How does a binder grip a site that is part helix and part acidic loop? On this pyrin domain-containing protein from Xenopus tropicalis, greasy side chains sit beside charges and backbone groups that need polar partners when they give up water. The binder here is a nanobody, and each step tests swaps on the current lead, the best design so far. Every structure and every verdict on binding comes from computation, with nothing measured.

Target sequence: MGKTTWDALVLTLGNLPPEKFIMFKGKLNNFNVPGINRVTRSELEGKSVIDVADLLIRRYTKAKGIQVTLMVLAEIGEREACEELREALKGVEDYNEPMETADSMR

Starting nanobody: QVQLQESGGGLVQPGGSLRLSCAASGFTYSIPSMGWFRQAPGKEREFVAASKTITGKTNYADSVKGRFTISTDNAKNTVYLQMNSLNSGDTAVYYCAARVWDWSSSDPNAFIDYWGQGTQVTVSS

Predicted structure:
């Protein structure tokens, strides 16, 4: 059972109560990131947890998609979901965070 | 606006302990990586420790493993460095650093780095 960034997103979003997943989509539709096209209502309408996880990675990349997810979850009051996502990411191999070498942090 | 403020440096005897703090302010997005670097007189700035704040994963320079511990307080947007069993080789100015994704770039490897002003740690017998 391999674990990926996608798996972590699906698990976390799939554990949301249905009303909270609806709120998540609404907040995501209104989440503006300079330089990245806003996720439109038509892109979210009728979409499943799986579709939304795919969209988050495709629109923002793996790393930025996780950060957007955490920020949106916090905005809808889902602190436990945020912690679940952070915990799930500890076992994920394809999730890349910024480098921390001396040369990389000049 | 963006600011990293170190504190906790000082004079300590060999074998002693110090705890450094770095408070981050003015950041729009969560800071995915924060850490500590140090620079002794006449030497290059070197990596000490870093924390990936989203996952909590940590990384340490070999020279400090087992003696130093990095930790974070997400509620205060603060990173700490607990330094134990200090020796004269640890004498340096310690800099807090933060690395964030460049959200204006489509390149997932584009980063912006921020540095604090540094705090002096002196280990003297």
């Amino acid at each position: 059972m391999g674990k990926t960034t996608w798996d972590a997103l699906v698990l976390t979003l799939g554990n949301l109560p249905p009303e909270k997943f609806i709120m998540f989509k609404g907040k995501l539709n209104n989440f503006n990131v300079p330089g990245i096209n806003r996720v439109t209502r038509s892109e979210l309408e009728g979409k499943s947890v799986i579709d939304v996880a795919d969209l988050l990675i495709r629109r923002y990349t793996k790393a930025k998609g996780i950060q957007v997810t955490l920020m949106v979850l916090a905005e809808i009051g889902e602190r436990e979901a945020c912690e679940e996502l952070r915990e799930a990411l500890k076992g994920v191999e394809d999730y890349n965070e910024p480098m921390e070498t001396a040369d990389s942090m000049r | 606006q963006v600011q990293l403020q170190e504190s906790g440096g000082g004079l300590v005897q060999p074998g002693g302990s110090l705890r450094l703090s770095c408070a981050a302010s003015g950041f729009t997005y969560s800071i995915p990586s924060m850490g500590w670097f140090r620079q002794a007189p006449g030497k290059e700035r070197e990596f000490v420790a870093a924390s990936k704040t989203i996952t909590g994963k940590t990384n340490y320079a070999d020279s400090v493993k087992g003696r130093f511990t990095i930790s974070t307080d997400n509620a205060k947007n603060t990173v700490y460095l607990q330094m134990n069993s200090l020796n004269s080789g640890d004498t340096a100015v310690y800099y807090c650093a933060a690395r964030v994704w460049d959200w204006s770039s489509s390149d997932p490897n584009a980063f912006i780095d921020y540095w604090g002003q540094g705090t002096q740690v002196t280990v003297s017998s």

Residues are numbered sequentially along each chain, without an antibody scheme.

## Step 1: Within CDR3

What happens when tryptophan 101 goes to glutamate and serine 104 to leucine? The pair is expected to reduce affinity. Trp101 lies against target Ala63, Lys64, Gln67, Glu97 and Pro98, while the binder's Ser104 has no steady partner. The variant cannot be placed reliably, perhaps because an acid replaces a broad ring beside target Glu97.

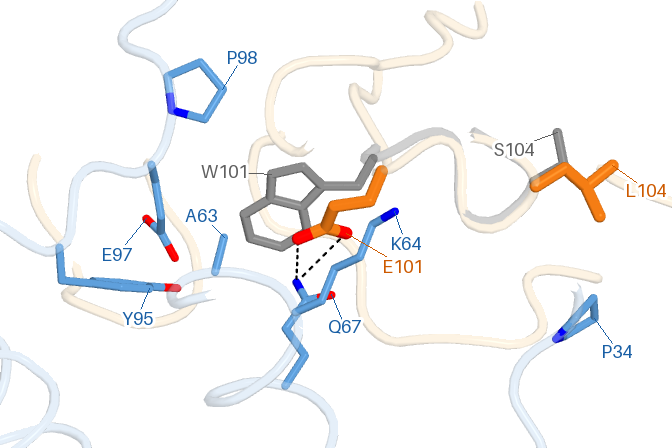
Tryptophan 101 to glutamate and serine 104 to leucine near target Lys64, Glu97 and Pro98, with old side chains gray, new ones orange and target residues blue. In every panel, a dashed line is a polar contact in that particular model; the description keeps to bonds found in a majority of the models.

## Step 2: Two tyrosines

How about isoleucine 31 to tyrosine with threonine 55 to tyrosine? The calculation disfavors them and finds no dependable pose. Ile31 has no consistent contact, but Thr55 in CDR2 touches target Leu89 and Tyr95 and hydrogen-bonds to Glu97. Tyrosine may hold its hydroxyl too far out for that bond.

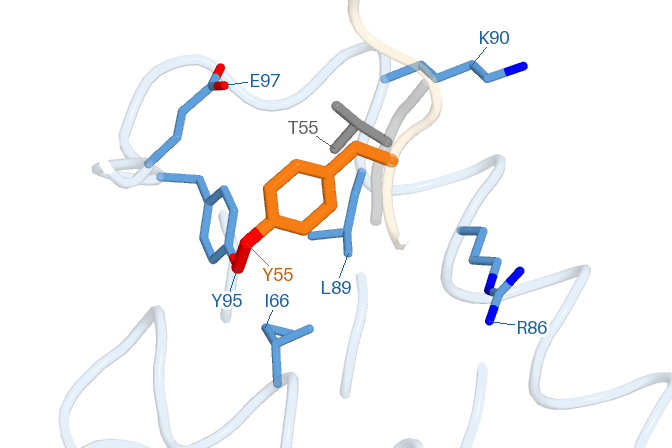
Threonine 55 to tyrosine beside target Leu89, Tyr95 and Glu97.

## Step 3: Moving an acid

What comes of serine 33 to aspartate, tryptophan 103 to tyrosine and aspartate 113 to alanine? A predicted loss. Ser33 hydrogen-bonds to target Glu100, Trp103 nestles among target Val33, Ile36 and Val68, and Asp113 meets target Met105. The new geometry is uncertain, and no single swap can be blamed.

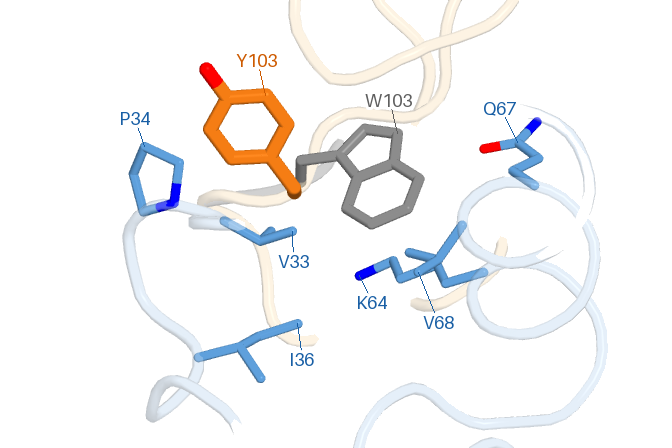
Tryptophan 103 to tyrosine among target Val33, Ile36 and Val68.

## Step 4: Glutamines

How do proline 32, isoleucine 54 and lysine 57, all to glutamine, fare? They are expected to hurt, and the pose is unresolved. Pro32 rests on target Pro98 and Ile54 on target Leu70 and Tyr95, while Lys57 only grazes target Lys90. Polar amides may be poor substitutes at the nonpolar contacts.

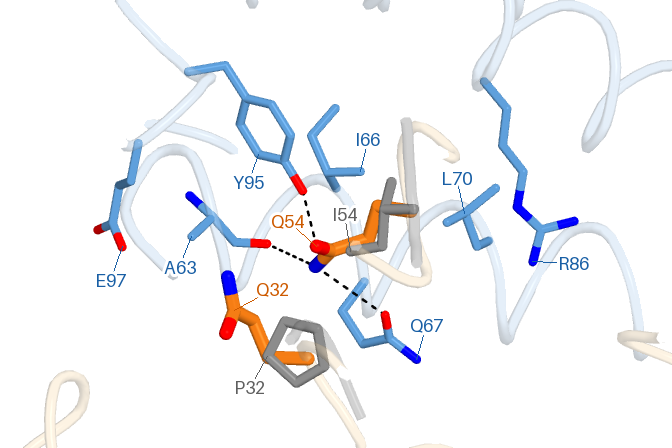
Isoleucine 54 and proline 32 to glutamine near target Gln67, Leu70 and Tyr95.

## Step 5: Charge in CDR1

What does tyrosine 29 to arginine do alone? It is predicted to diminish binding. Tyr29 leans on target Met71, whereas the arginine variant has no trustworthy placement. An aromatic face probably suits this nonpolar neighbor better than a flexible cation does.

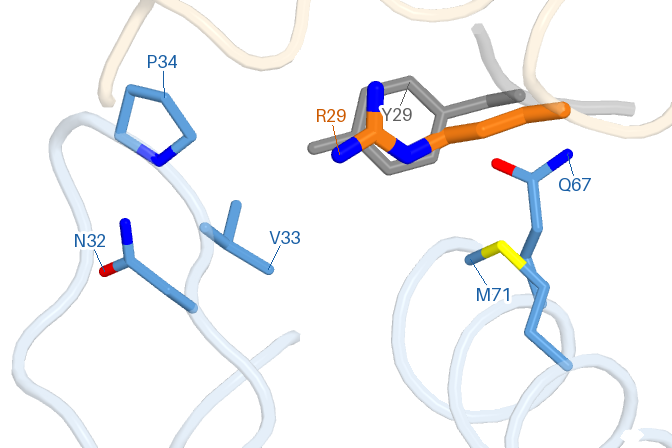
Tyrosine 29 to arginine near target Pro34 and Met71.

## Step 6: Less positive charge

What if serine 33 goes to isoleucine, lysine 52 to valine and arginine 99 to serine? Predicted affinity falls. Ser33 hydrogen-bonds to target Glu100, Lys52 touches target Glu97, and Arg99 bonds to the backbone of target Ser104. No clear pose emerges, but losing polar partners for an acidic loop is a plausible cost.

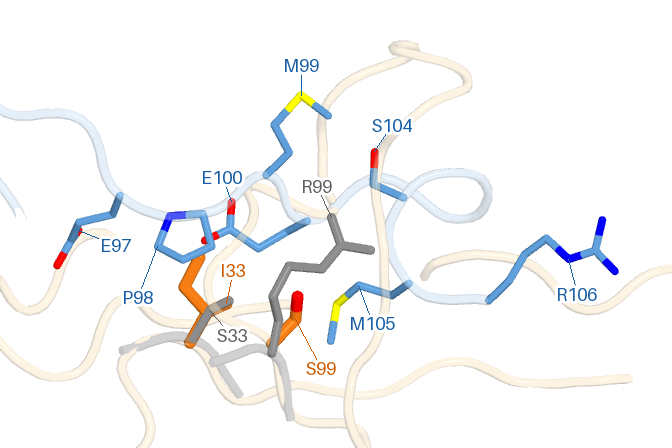
Arginine 99 to serine and serine 33 to isoleucine, laid onto the earlier pose near target Pro98, Glu100 and Ser104.

## Step 7: A methyl and an amide

Does serine 33 to threonine with lysine 57 to glutamine matter? Yes, it brings a predicted gain and becomes the current lead. Thr33 hydrogen-bonds to the backbone of target Pro98, where serine reached Glu100, and Gln57 has no steady contact. Elsewhere, binder Pro108 meets target Thr61, and binder Trp115 loses its bond to target Met105. The new backbone bond may contribute, though neither swap is isolated.

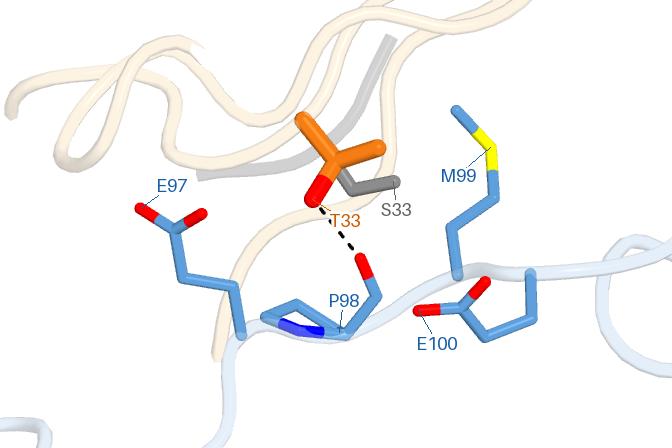
Serine 33 to threonine beside target Pro98 and Glu100.

## Step 8: The CDR1 proline

What about proline 32 to methionine? This swap is disfavored by the calculation. The proline sits against target Pro98, and no reliable arrangement is found with methionine. Its rigid ring may help shape CDR1 as well as supply contact.

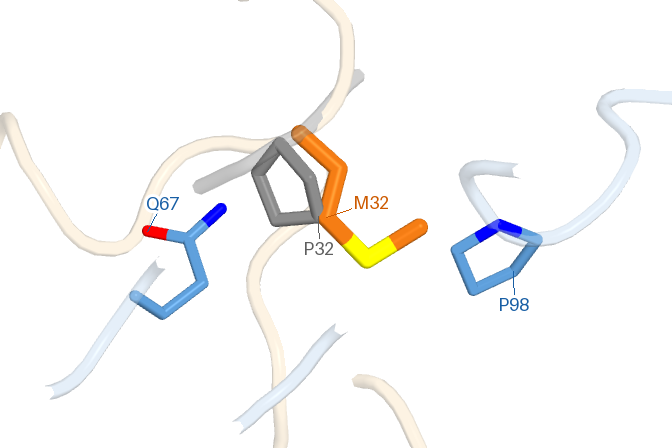
Proline 32 to methionine near target Gln67 and Pro98.

## Step 9: Rearranging charges

What follows from threonine 33 to aspartate, lysine 52 to threonine and glutamine 57 back to lysine? Together they are expected to enhance affinity greatly, and all enter the current lead.

Position 33 shifts its backbone hydrogen bond from target Pro98 to Met99. Thr52 hydrogen-bonds to target Glu97, which lysine merely touched, and the restored Lys57 forms a salt bridge with target Glu100. Binder Ile31 gains a backbone bond to target Gln67, and Tyr29 moves from target Met71 to Pro34. This network seems to outweigh the repulsion between Asp33 and target Glu97. Aspartate also appeared in step 3, so its value may depend on its company.

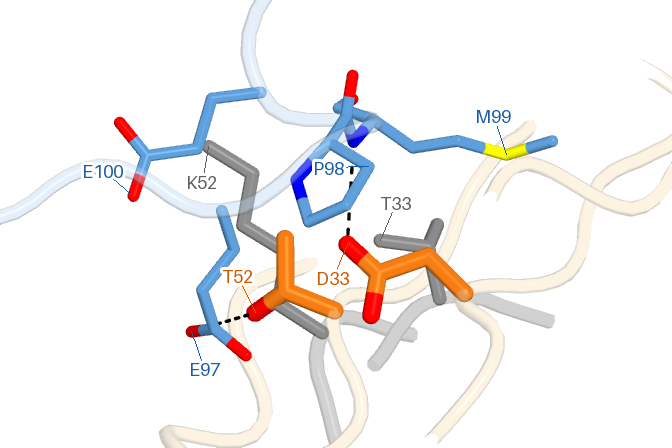
Threonine 33 to aspartate and lysine 52 to threonine along target Glu97 through Glu100.

## Step 10: Across CDR1 and CDR2

How do tyrosine 29 to valine, aspartate 33 to tyrosine and threonine 55 to isoleucine compare? They give a large predicted loss. Val29 touches target Met71 instead of Pro34. Tyr33 and Ile55 keep their packing partners but lose the hydrogen bonds to target Met99 and Glu97, and binder Ile31 releases target Gln67. Packing alone apparently cannot replace those bonds.

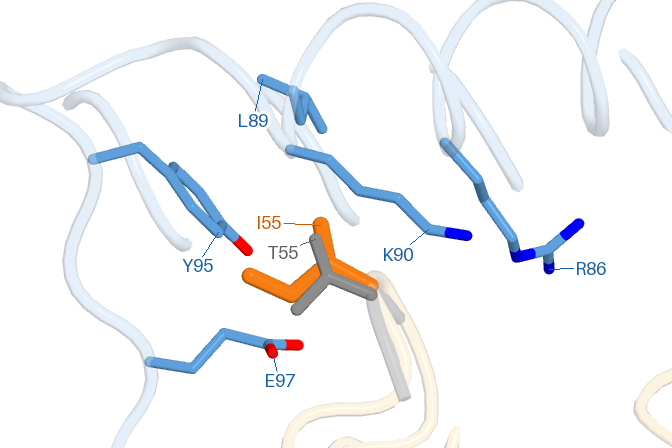
Threonine 55 to isoleucine near target Leu89, Tyr95 and Glu97.

## Step 11: Polar to nonpolar

What is the effect of threonine 52 to methionine with aspartate 113 to valine? Binding is predicted to diminish sharply. Met52 touches target Met99 and gives up the bond to Glu97, while position 113 shifts from target Met105 to Ala102. Binder Asp33 also loses its hydrogen bond, suggesting that the disturbance spreads.

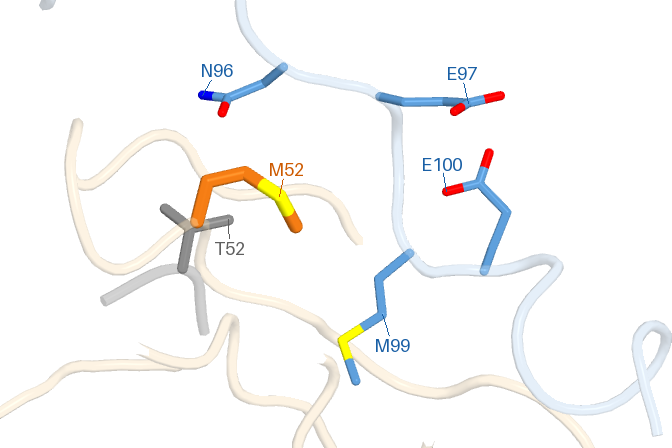
Threonine 52 to methionine near target Glu97, Met99 and Glu100.

## Step 12: The edge of CDR1

Does methionine 34 to valine make a difference? Predicted affinity is essentially unchanged, so the current lead keeps methionine. Both side chains only brush target Met99, which probably leaves little to gain or lose.

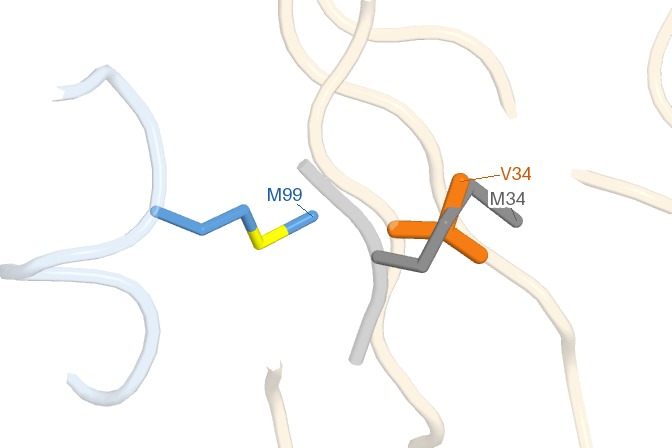
Methionine 34 to valine beside target Met99.

## Step 13: Glycines and an acid

What happens with aspartate 33 to glycine, alanine 50 to aspartate and lysine 57 to glycine? The calculation strongly disfavors the set and settles on no firm pose. Asp33 and Ala50 both contact target Met99, and Lys57 pairs with target Glu100. Removing that salt bridge while placing an acid against methionine could both be costly.

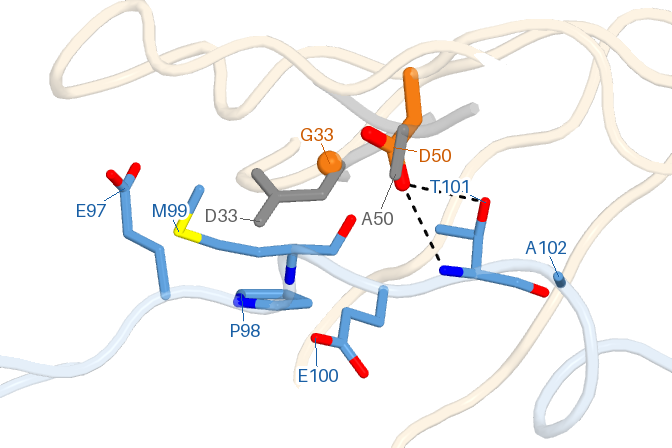
Aspartate 33 to glycine and alanine 50 to aspartate near target Met99 and Glu100.

## Step 14: Ring to amine

How does tryptophan 103 to lysine fare? It is expected to hurt. The tryptophan spans target Val33, Ile36, Lys64, Gln67 and Val68, whereas lysine reaches only target Pro34. A slim, charged chain likely covers this largely nonpolar patch poorly.

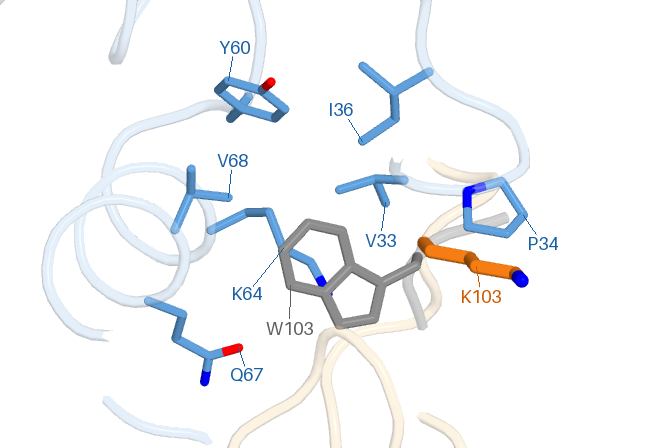
Tryptophan 103 to lysine near target Val33, Pro34, Ile36 and Val68.

## Step 15: Branched chains and a glycine

What about threonine 52 to leucine, alanine 110 to glycine and aspartate 113 to isoleucine? They are expected to reduce affinity substantially. Leu52 still touches target Glu97 but cannot replace threonine's hydrogen bond, and binder Asp33 again loses its bond to target Met99. Position 110 has no steady contact either way, and position 113 moves from target Met105 to Ser104. As in step 11, the missing hydroxyl is a suspect, but position 113 changes both times.

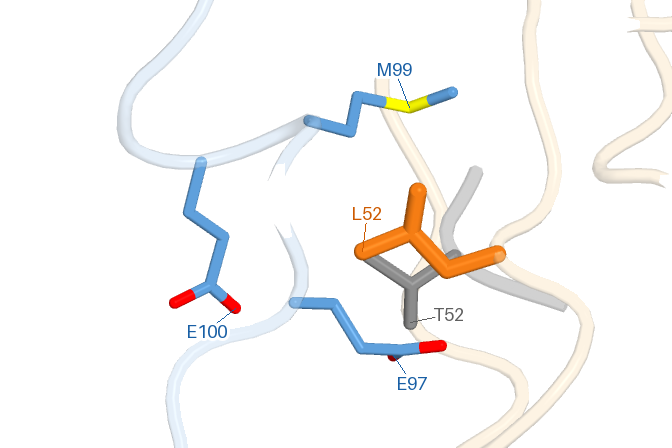
Threonine 52 to leucine beside target Glu97, Met99 and Glu100.

## Step 16: Aromatic to aliphatic

What does phenylalanine 111 to leucine do? It is predicted to boost binding and joins the current lead. Both side chains rest on target Pro98 from CDR3, and binder Trp101 loses a contact with target Asn96. The contacts do not explain the gain.

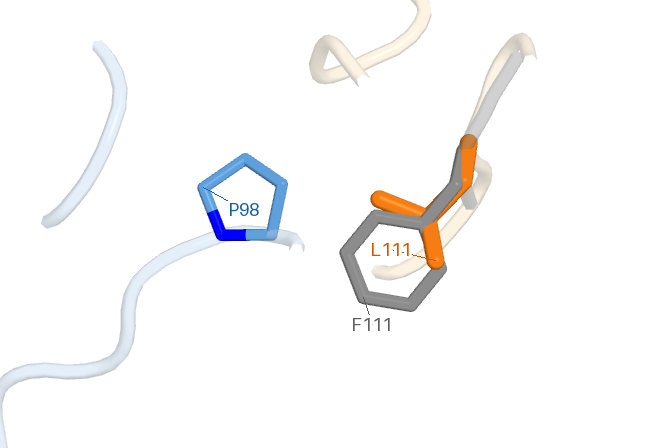
Phenylalanine 111 to leucine against target Pro98.

## Step 17: Added bulk

Do asparagine 59 to phenylalanine and alanine 98 to isoleucine shift the balance? The calculation sees about a tie, and neither is kept. Position 59 trades a hydrogen bond to the backbone of target Glu100 for packing on that residue, perhaps an even exchange. Binder position 98 only skims the target, at Met99 before and Met105 after.

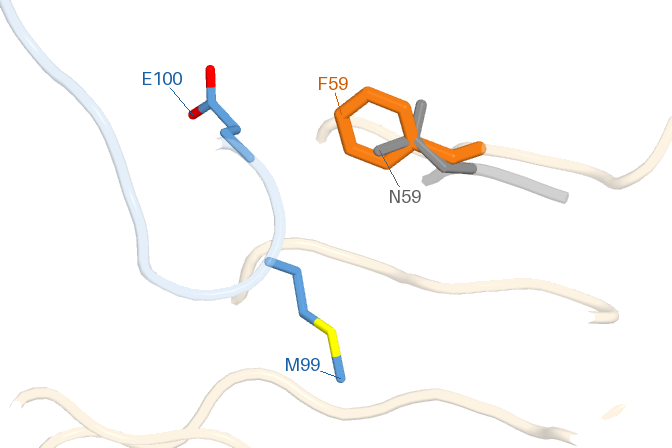
Asparagine 59 to phenylalanine near target Met99 and Glu100.

## What this target wants

The best design carries serine 33 to aspartate, lysine 52 to threonine and phenylalanine 111 to leucine. It shows a large predicted gain over the start, with a confidently modelled interface.

Final sequence: QVQLQESGGGLVQPGGSLRLSCAASGFTYSIPDMGWFRQAPGKEREFVAASTTITGKTNYADSVKGRFTISTDNAKNTVYLQMNSLNSGDTAVYYCAARVWDWSSSDPNALIDYWGQGTQVTVSS

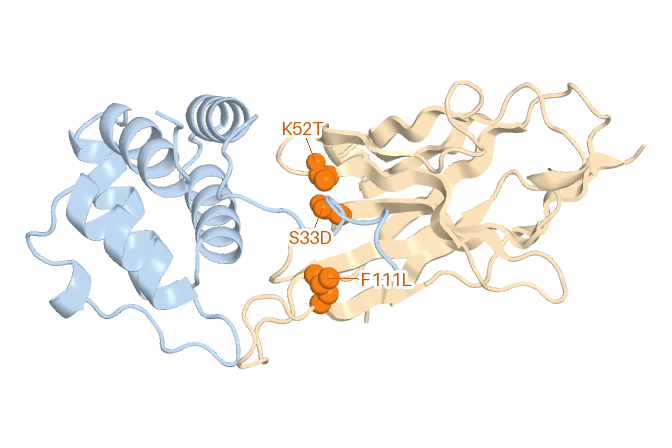
The final complex, with the target pale blue, the binder pale orange and side chains that differ from the start as orange spheres.

Along the target's loop from Glu97 to Glu100, the predictions favor polar partners. Binder Thr52 and Thr55 hydrogen-bond to target Glu97, Asp33 bonds to the backbone of target Met99, and Lys57 pairs with target Glu100. These positions were only changed alongside others, so the evidence supports them as a group.

Around that network, the predictions favor nonpolar cover: Trp103 on the target's Val33, Ile36 and Val68 patch, Trp101 between helix and loop, Tyr29 by target Pro34 and Ile54 against target Leu70. Single swaps support keeping the binder's Tyr29, Pro32 and Trp103, and choosing leucine over phenylalanine at 111. Binder positions 34, 59 and 98 tolerate the swaps tried.

The calculations argue against replacing the binder's contacting aromatics with charges and, with less certainty about individual blame, against putting larger or greasier side chains in place of its threonines at 52 and 55.